Engineer: The target is an antirestriction protein from Vibrio, possibly a single domain of it.

Target sequence: MITASIVPVQERFSFYPSITPNYQYLEQAVYHFSDRFITDYSGGYWEFVTLDNGGKFAYPEMGESVAVNNAYNCASASLSKEAAGICIWLIMLSNCAISAYHHGNSAELESLSEHHVLLMDYAREHAEWESIALVID

Starting 72-residue minibinder: MPRNVRKLGSARVIYEDENGNERELRVLVFQDEDGIPVFFYENREIRAEPSEYEVEVYREDGEPVYVVRRRR

Here is the predicted structure of the unmutated complex.
Amino acid sequence: MITASIVPVQERFSFYPSITPNYQYLEQAVYHFSDRFITDYSGGYWEFVTLDNGGKFAYPEMGESVAVNNAYNCASASLSKEAAGICIWLIMLSNCAISAYHHGNSAELESLSEHHVLLMDYAREHAEWESIALVID
Amino acid sequence: MPRNVRKLGSARVIYEDENGNERELRVLVFQDEDGIPVFFYENREIRAEPSEYEVEVYREDGEPVYVVRRRR
Repeated sequence: MITASIVPVQERFSFYPSITPNYQYLEQAVYHFSDRFITDYSGGYWEFVTLDNGGKFAYPEMGESVAVNNAYNCASASLSKEAAGICIWLIMLSNCAISAYHHGNSAELESLSEHHVLLMDYAREHAEWESIALVID
Repeated sequence: MPRNVRKLGSARVIYEDENGNERELRVLVFQDEDGIPVFFYENREIRAEPSEYEVEVYREDGEPVYVVRRRR
């Protein structure tokens, strides 16, 4: 079982840089997909999460029922804020990996691929896996 | 110039390398415009062309598994 931990405030500044040197792009992509796919998303605080397998994700501080509508596959689900964050992060990681591939940045591609694998392992154990799987497909 | 690719997803890849050794990877597998699986191993693009590779895909514990063997 993969254990999730909230990143302490004093460690938040290193959360995105620990994934890739191009971390500003990743962060912008998270907000882009949140704006597009999360109903009533208006920014706000994000909790940063580390997994004991080395994976990472974040989720927005929102209500307990979050509507996520993936425009790419037309799938919709009502999810917890944590599961919505998992969906956004898996979508972000895969799209940024495609971009890294197209730009010939194989080191970044392999890092993003690893993070996608690690987060997917946690997602498969999640109580909301069926809804997560539908949204990210 | 890289080909256009689409995401296929996180998968296990059982890959026969050039020495005939089986390698097990856990990576994102992409699909190009011709439906050919693409993944990276040791910073190298591996494109599983049907002329060079035999590819089998199945599921194990809900995870896709790609078996990529060299054709003789």

How does the binder sit?

Analyst: Its strands and loops lie against the target's helices. Binder Val5, Phe30 and Phe40 cover a patch around target Ala97, Ile98, Tyr101 and Leu109, while binder Ser10, Arg26 and Leu28 reach the stretch from target Ser113 to Asp121. Every structure and binding effect here is computed; nothing has been made or measured.

Engineer: What is the expected effect of S10R on the starting design?

Analyst: Binding is likely impaired. Ser10, on the binder's first strand, hydrogen-bonds to target His116 and rests against Val117 and Met120. Arginine may be too bulky there, and the variant has no reliable pose.

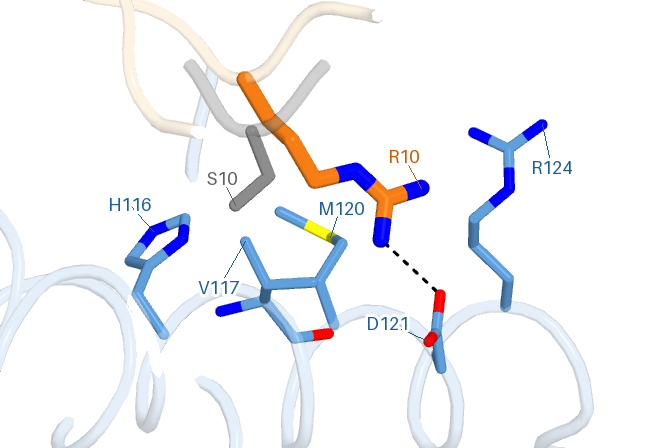
S10R near target His116, Val117 and Met120, with the old side chain gray, the new one orange and target residues blue. Each close-up shows one of several predicted models, with close polar atoms joined by dashes; the text follows the consensus of the predictions, so the two can differ.

Engineer: Is V5E tolerated?

Analyst: No, predicted affinity falls. Val5, also on the first strand, lies against target Tyr101. Glutamate cannot be placed with confidence, but a charge probably suits that aromatic surface poorly.

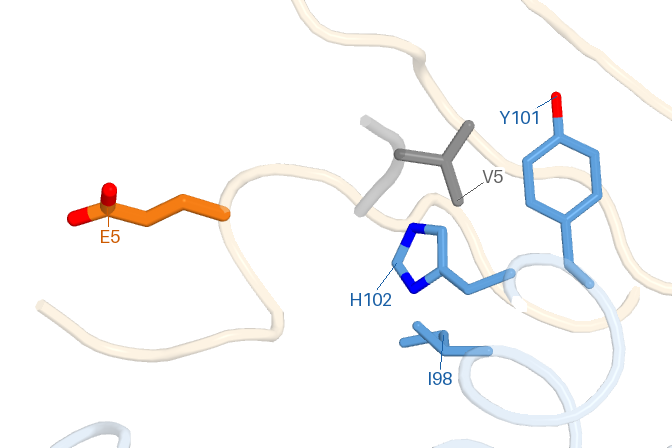
V5E, laid onto the earlier pose, near target Ile98, Tyr101 and His102.

Engineer: Is E42N likely to be harmful?

Analyst: No, it is predicted to be neutral, though the pose is uncertain. Binder Glu42 sits in a loop and only grazes target Glu110, so there may be little to lose.

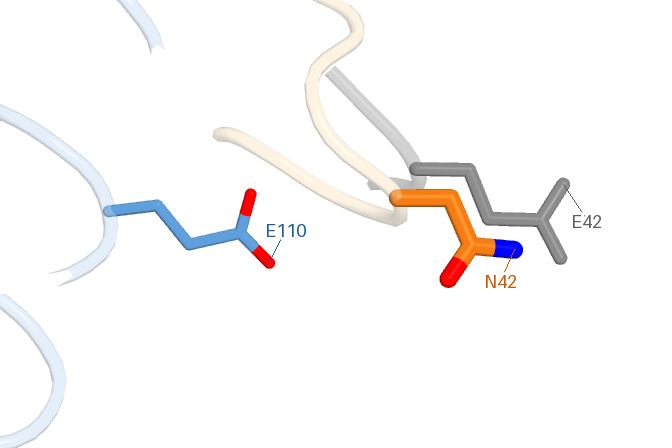
E42N beside target Glu110.

Engineer: Which way does F30Y move binding?

Analyst: Downward, in the prediction, with no dependable pose. Phe30, on the binder's second strand, nestles against target Ala97, Ile98 and Leu109. Those nonpolar side chains presumably offer an added hydroxyl no partner.

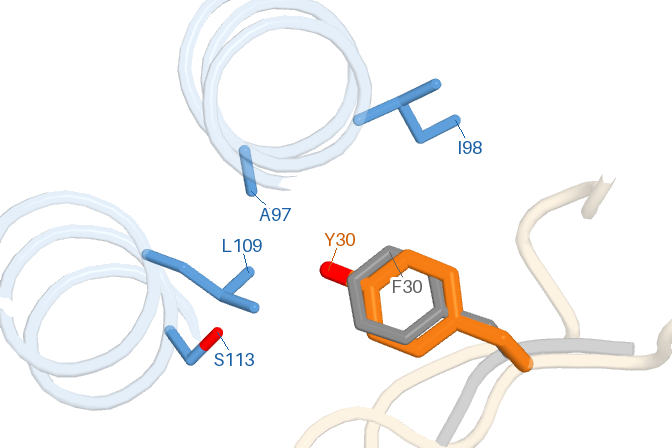
F30Y among target Ala97, Ile98, Leu109 and Ser113.

Engineer: How should N43R compare with the running best?

Analyst: Predicted binding is greatly improved, making this the running best. In a binder loop, Asn43 hydrogen-bonds to target Ser106 and makes a backbone hydrogen bond with Glu110. Arginine keeps the backbone bond, lies along Ser106, Ala107 and Glu110, and forms a salt bridge with Glu110. Its reach and positive charge plausibly both help.

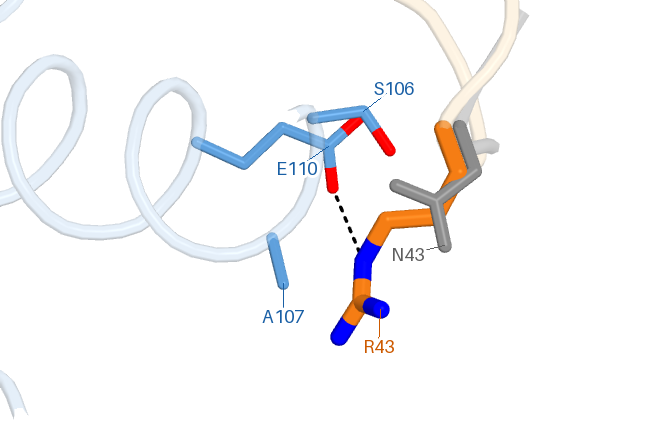
N43R with target Ser106, Ala107 and Glu110.

Engineer: Can the binder take F40L without losing affinity?

Analyst: No, a large loss is predicted. Phe40, on the third strand, spans target Tyr101, Ser106, Leu109 and Glu110. Leucine leaves the pose unresolved; though hydrophobic, it probably cannot cover what the ring does.

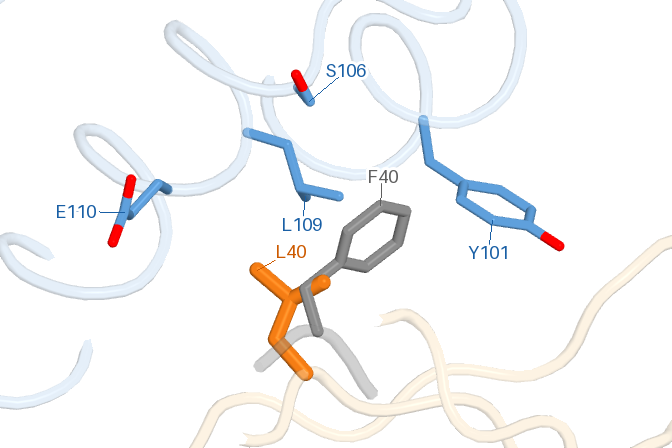
F40L among target Tyr101, Ser106, Leu109 and Glu110.

Engineer: Would E42Y hurt?

Analyst: Yes, it is expected to hurt badly, and no convincing pose emerges. The glutamate's faint contact with target Glu110 doesn't explain that. Since asparagine appears neutral, the ring's bulk may disturb this binder loop.

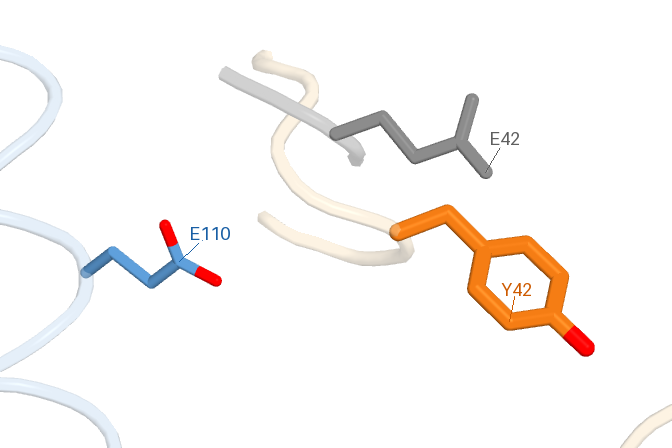
E42Y beside target Glu110.

Engineer: In which direction does F30Q take binding?

Analyst: Sharply downward, as modelled, with the pose in doubt. Glutamine removes the ring that meets target Ala97, Ile98 and Leu109. Together with the tyrosine result, this suggests the patch disfavors polar groups.

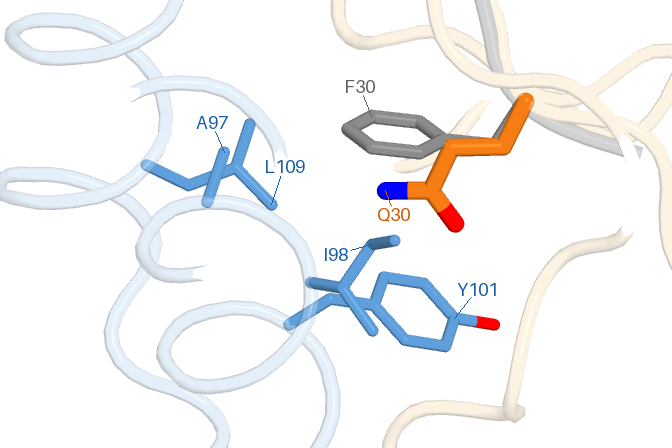
F30Q, laid onto the earlier pose, near target Ala97, Ile98, Tyr101 and Leu109.

Engineer: What is expected of L28R?

Analyst: Binding is likely much impaired. Leu28, on the binder's second strand, fits against target Ser94, Ser113 and His116, with a backbone hydrogen bond to Ser113. Arginine has no trustworthy pose, perhaps because it forces a long, charged side chain into a snug space.

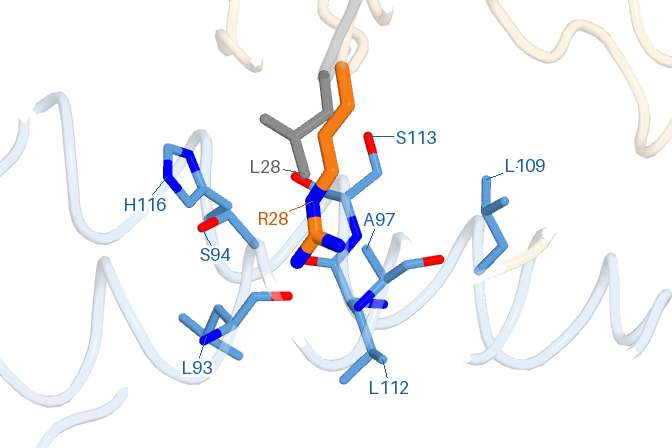
L28R, laid onto the earlier pose, near target Ser94, Ser113 and His116.

Engineer: Is R26S tolerated?

Analyst: No, computed affinity drops steeply and the pose becomes uncertain. Arg26, on the same binder strand, leans on target Val117 and forms a salt bridge with Asp121, despite the like charge of nearby Arg124. Short, neutral serine probably supplies neither contact.

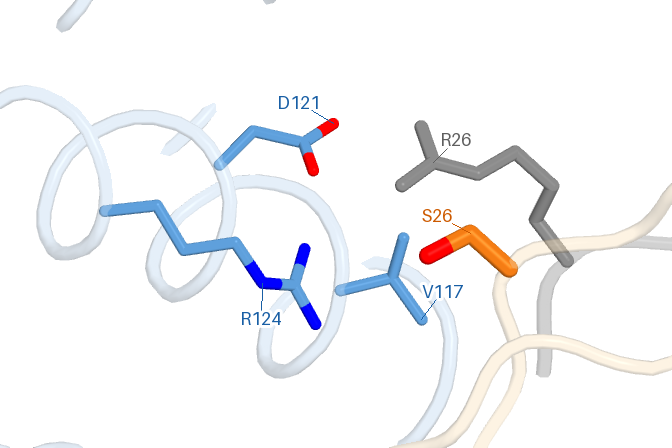
R26S near target Val117, Asp121 and Arg124.

Engineer: Is V5I likely to do harm?

Analyst: No, it is likely beneficial, and it joins N43R in the running best. Binder Val5 now touches target Ile98 and Tyr101, and isoleucine has the same partners. Its extra carbon may fill that hydrophobic space better, consistent with glutamate's poor showing.

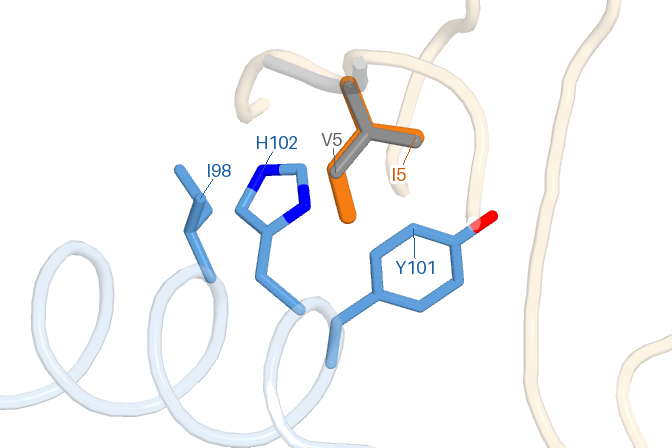
V5I near target Ile98, Tyr101 and His102.

Engineer: Does P64V shift binding either way?

Analyst: It shifts predicted binding far downward. Neither residue makes a lasting target contact from the binder's sixth strand. Elsewhere, binder Ser10 loses a hydrogen bond to the backbone of target Val117, and binder Phe40 loses touch with target Ser106. Proline may help hold the binder's shape, but the contacts don't establish that.

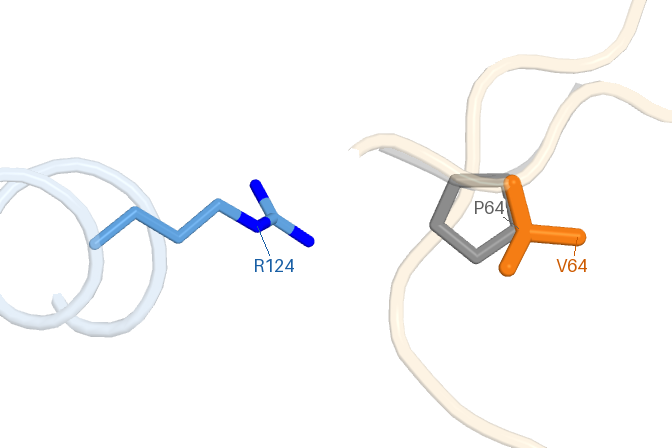
P64V with target Arg124.

Engineer: How is K7T expected to fare?

Analyst: Binding is likely improved, so this substitution is carried forward too. Lys7, on the binder's first strand, touches target Ser94 and hydrogen-bonds to the backbone of Ile136. Threonine gives up that bond, keeps Ser94 and gains Ile98, while binder Leu28 loses its contact with Ser94. A compact, branched side chain seems to suit the edge of the hydrophobic patch.

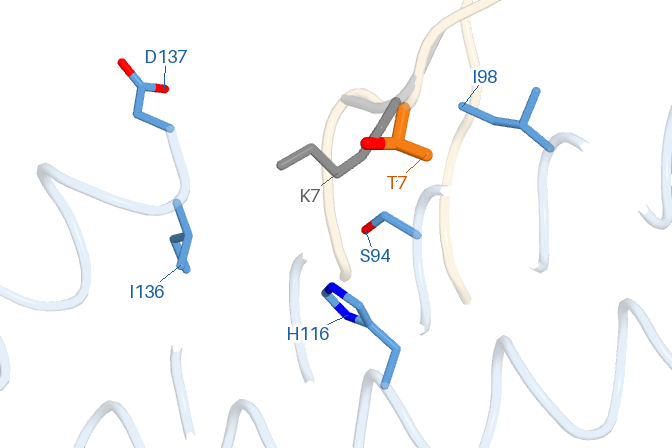
K7T with target Ser94, Ile98 and Ile136.

Engineer: Is S10R tolerated in this running best?

Analyst: No, the predicted loss is large. Arginine keeps serine's packing on target Val117 and Met120 and its bond to the Val117 backbone, and adds a salt bridge with Asp121. However, it loses the hydrogen bond to His116 and comes close to positive Arg124. Other contacts shift too, with binder Thr7 leaving target Ser94 and binder Arg43 leaving target Ser106. The new salt bridge apparently cannot make up for all this.

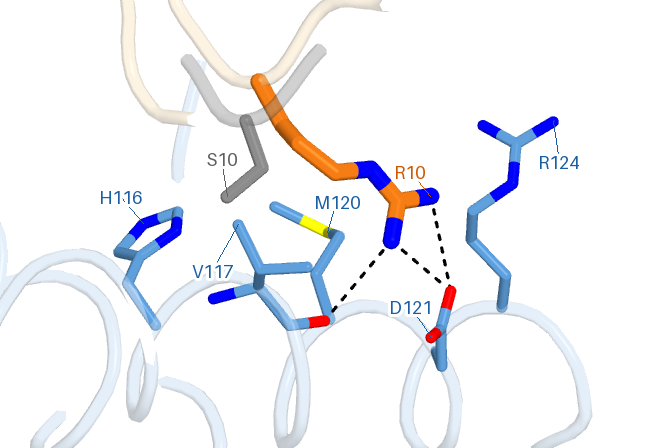
S10R with target His116, Val117, Met120, Asp121 and Arg124.

Engineer: Is E45Q likely to be harmful?

Analyst: Yes, it is predicted to weaken binding. Glu45, on the binder's fourth strand, both hydrogen-bonds to target Tyr101 and lies against it, whereas glutamine only brushes it. Binder Phe30 and Val38 gain contact with that tyrosine, seemingly without compensating, and binder Phe40 loses target Ser106.

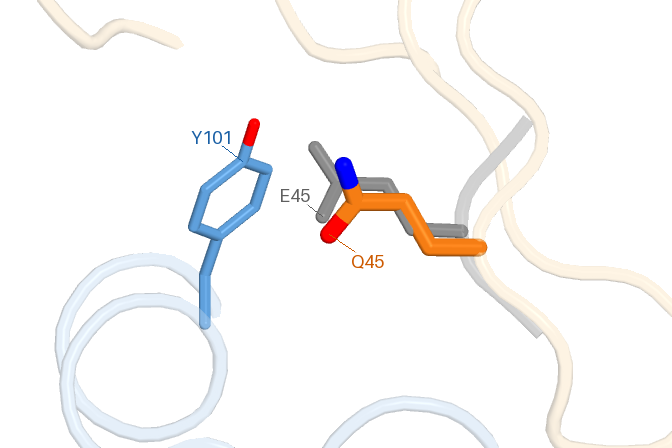
E45Q beside target Tyr101.

Engineer: Which way does E45K move binding?

Analyst: Neither way appreciably, in the prediction, so Glu45 stays. Lysine loses the hydrogen bond but still rests on target Tyr101, and binder Phe30 and Val38 again gain contact there. Set beside glutamine, this suggests that packing on the tyrosine matters more than the bond or the sign of the charge.

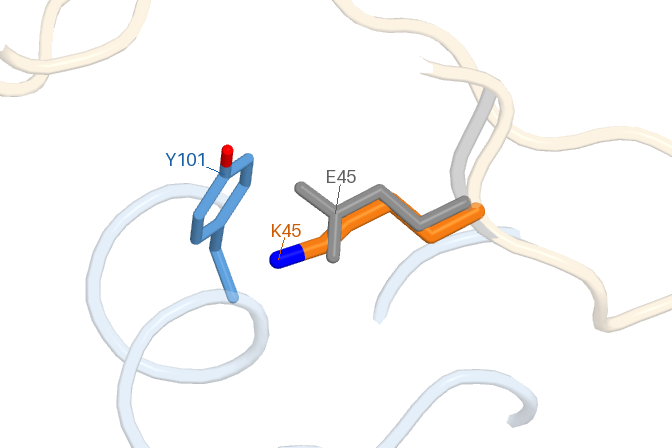
E45K beside target Tyr101.

Engineer: What is the expected outcome of L28K?

Analyst: Binding is likely far weaker, with no secure pose. Like arginine, lysine puts a long, positive side chain where the binder's leucine fits against target Ser113 and His116. Burying that charge is probably costly.

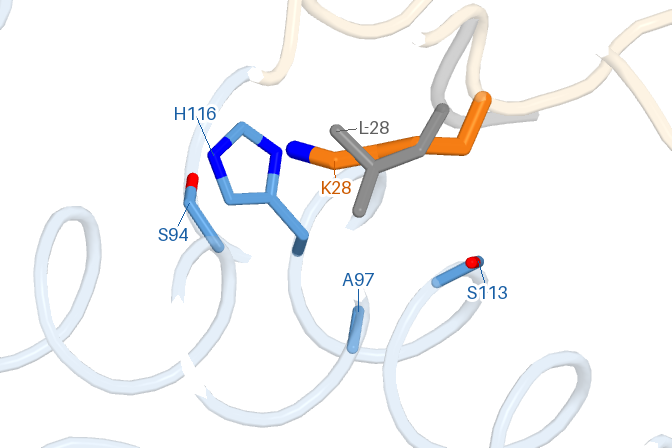
L28K near target Ser94, Ala97, Ser113 and His116.

Engineer: Is R3F tolerated?

Analyst: Yes, with predicted affinity essentially unchanged, and it isn't carried forward. Arg3, in the binder's opening loop, skims target Tyr101 and His102. Phenylalanine settles against Tyr101, but that peripheral contact appears to add little.

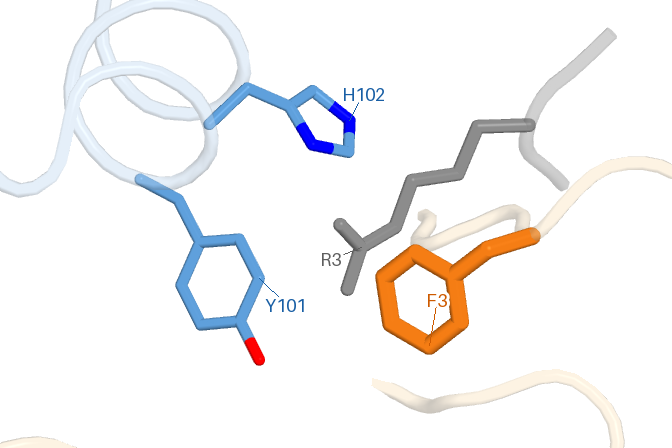
R3F near target Tyr101 and His102.

Engineer: Which design is best overall?

Analyst: The one combining V5I, K7T and N43R. It has a confidently modelled interface and is predicted to bind far better than the start.

Its sequence is: MPRNIRTLGSARVIYEDENGNERELRVLVFQDEDGIPVFFYERREIRAEPSEYEVEVYREDGEPVYVVRRRR

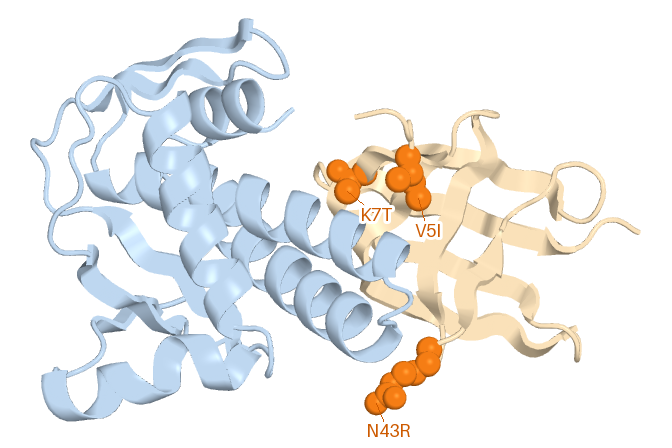
The final complex, with the target pale blue, the binder pale orange and the side chains that differ from the start as orange spheres.

Engineer: What does this target want from a binder?

Analyst: The predictions favor nonpolar cover over target Ala97, Ile98, Tyr101 and Leu109, supplied by binder Ile5, Phe30 and Phe40, with compact Thr7 at the edge and residue 45 resting on the tyrosine. They favor binder Leu28 against target Ser113 and His116, and small Ser10 bonding to that histidine.

Arginine suits two binder positions: 26, paired with target Asp121, and 43, lying along target Ser106, Ala107 and Glu110. The salt bridge from Arg43 is absent in the final model, so its packing and backbone bond look like the steadier features.

The predictions argue against glutamate at binder position 5, arginine at 10, positive charge at 28 and polar groups at 30. They also disfavor shrinking Arg26 or Phe40, putting tyrosine at 42 or glutamine at 45, and swapping Pro64 for valine, even though that proline has no steady hold on the target.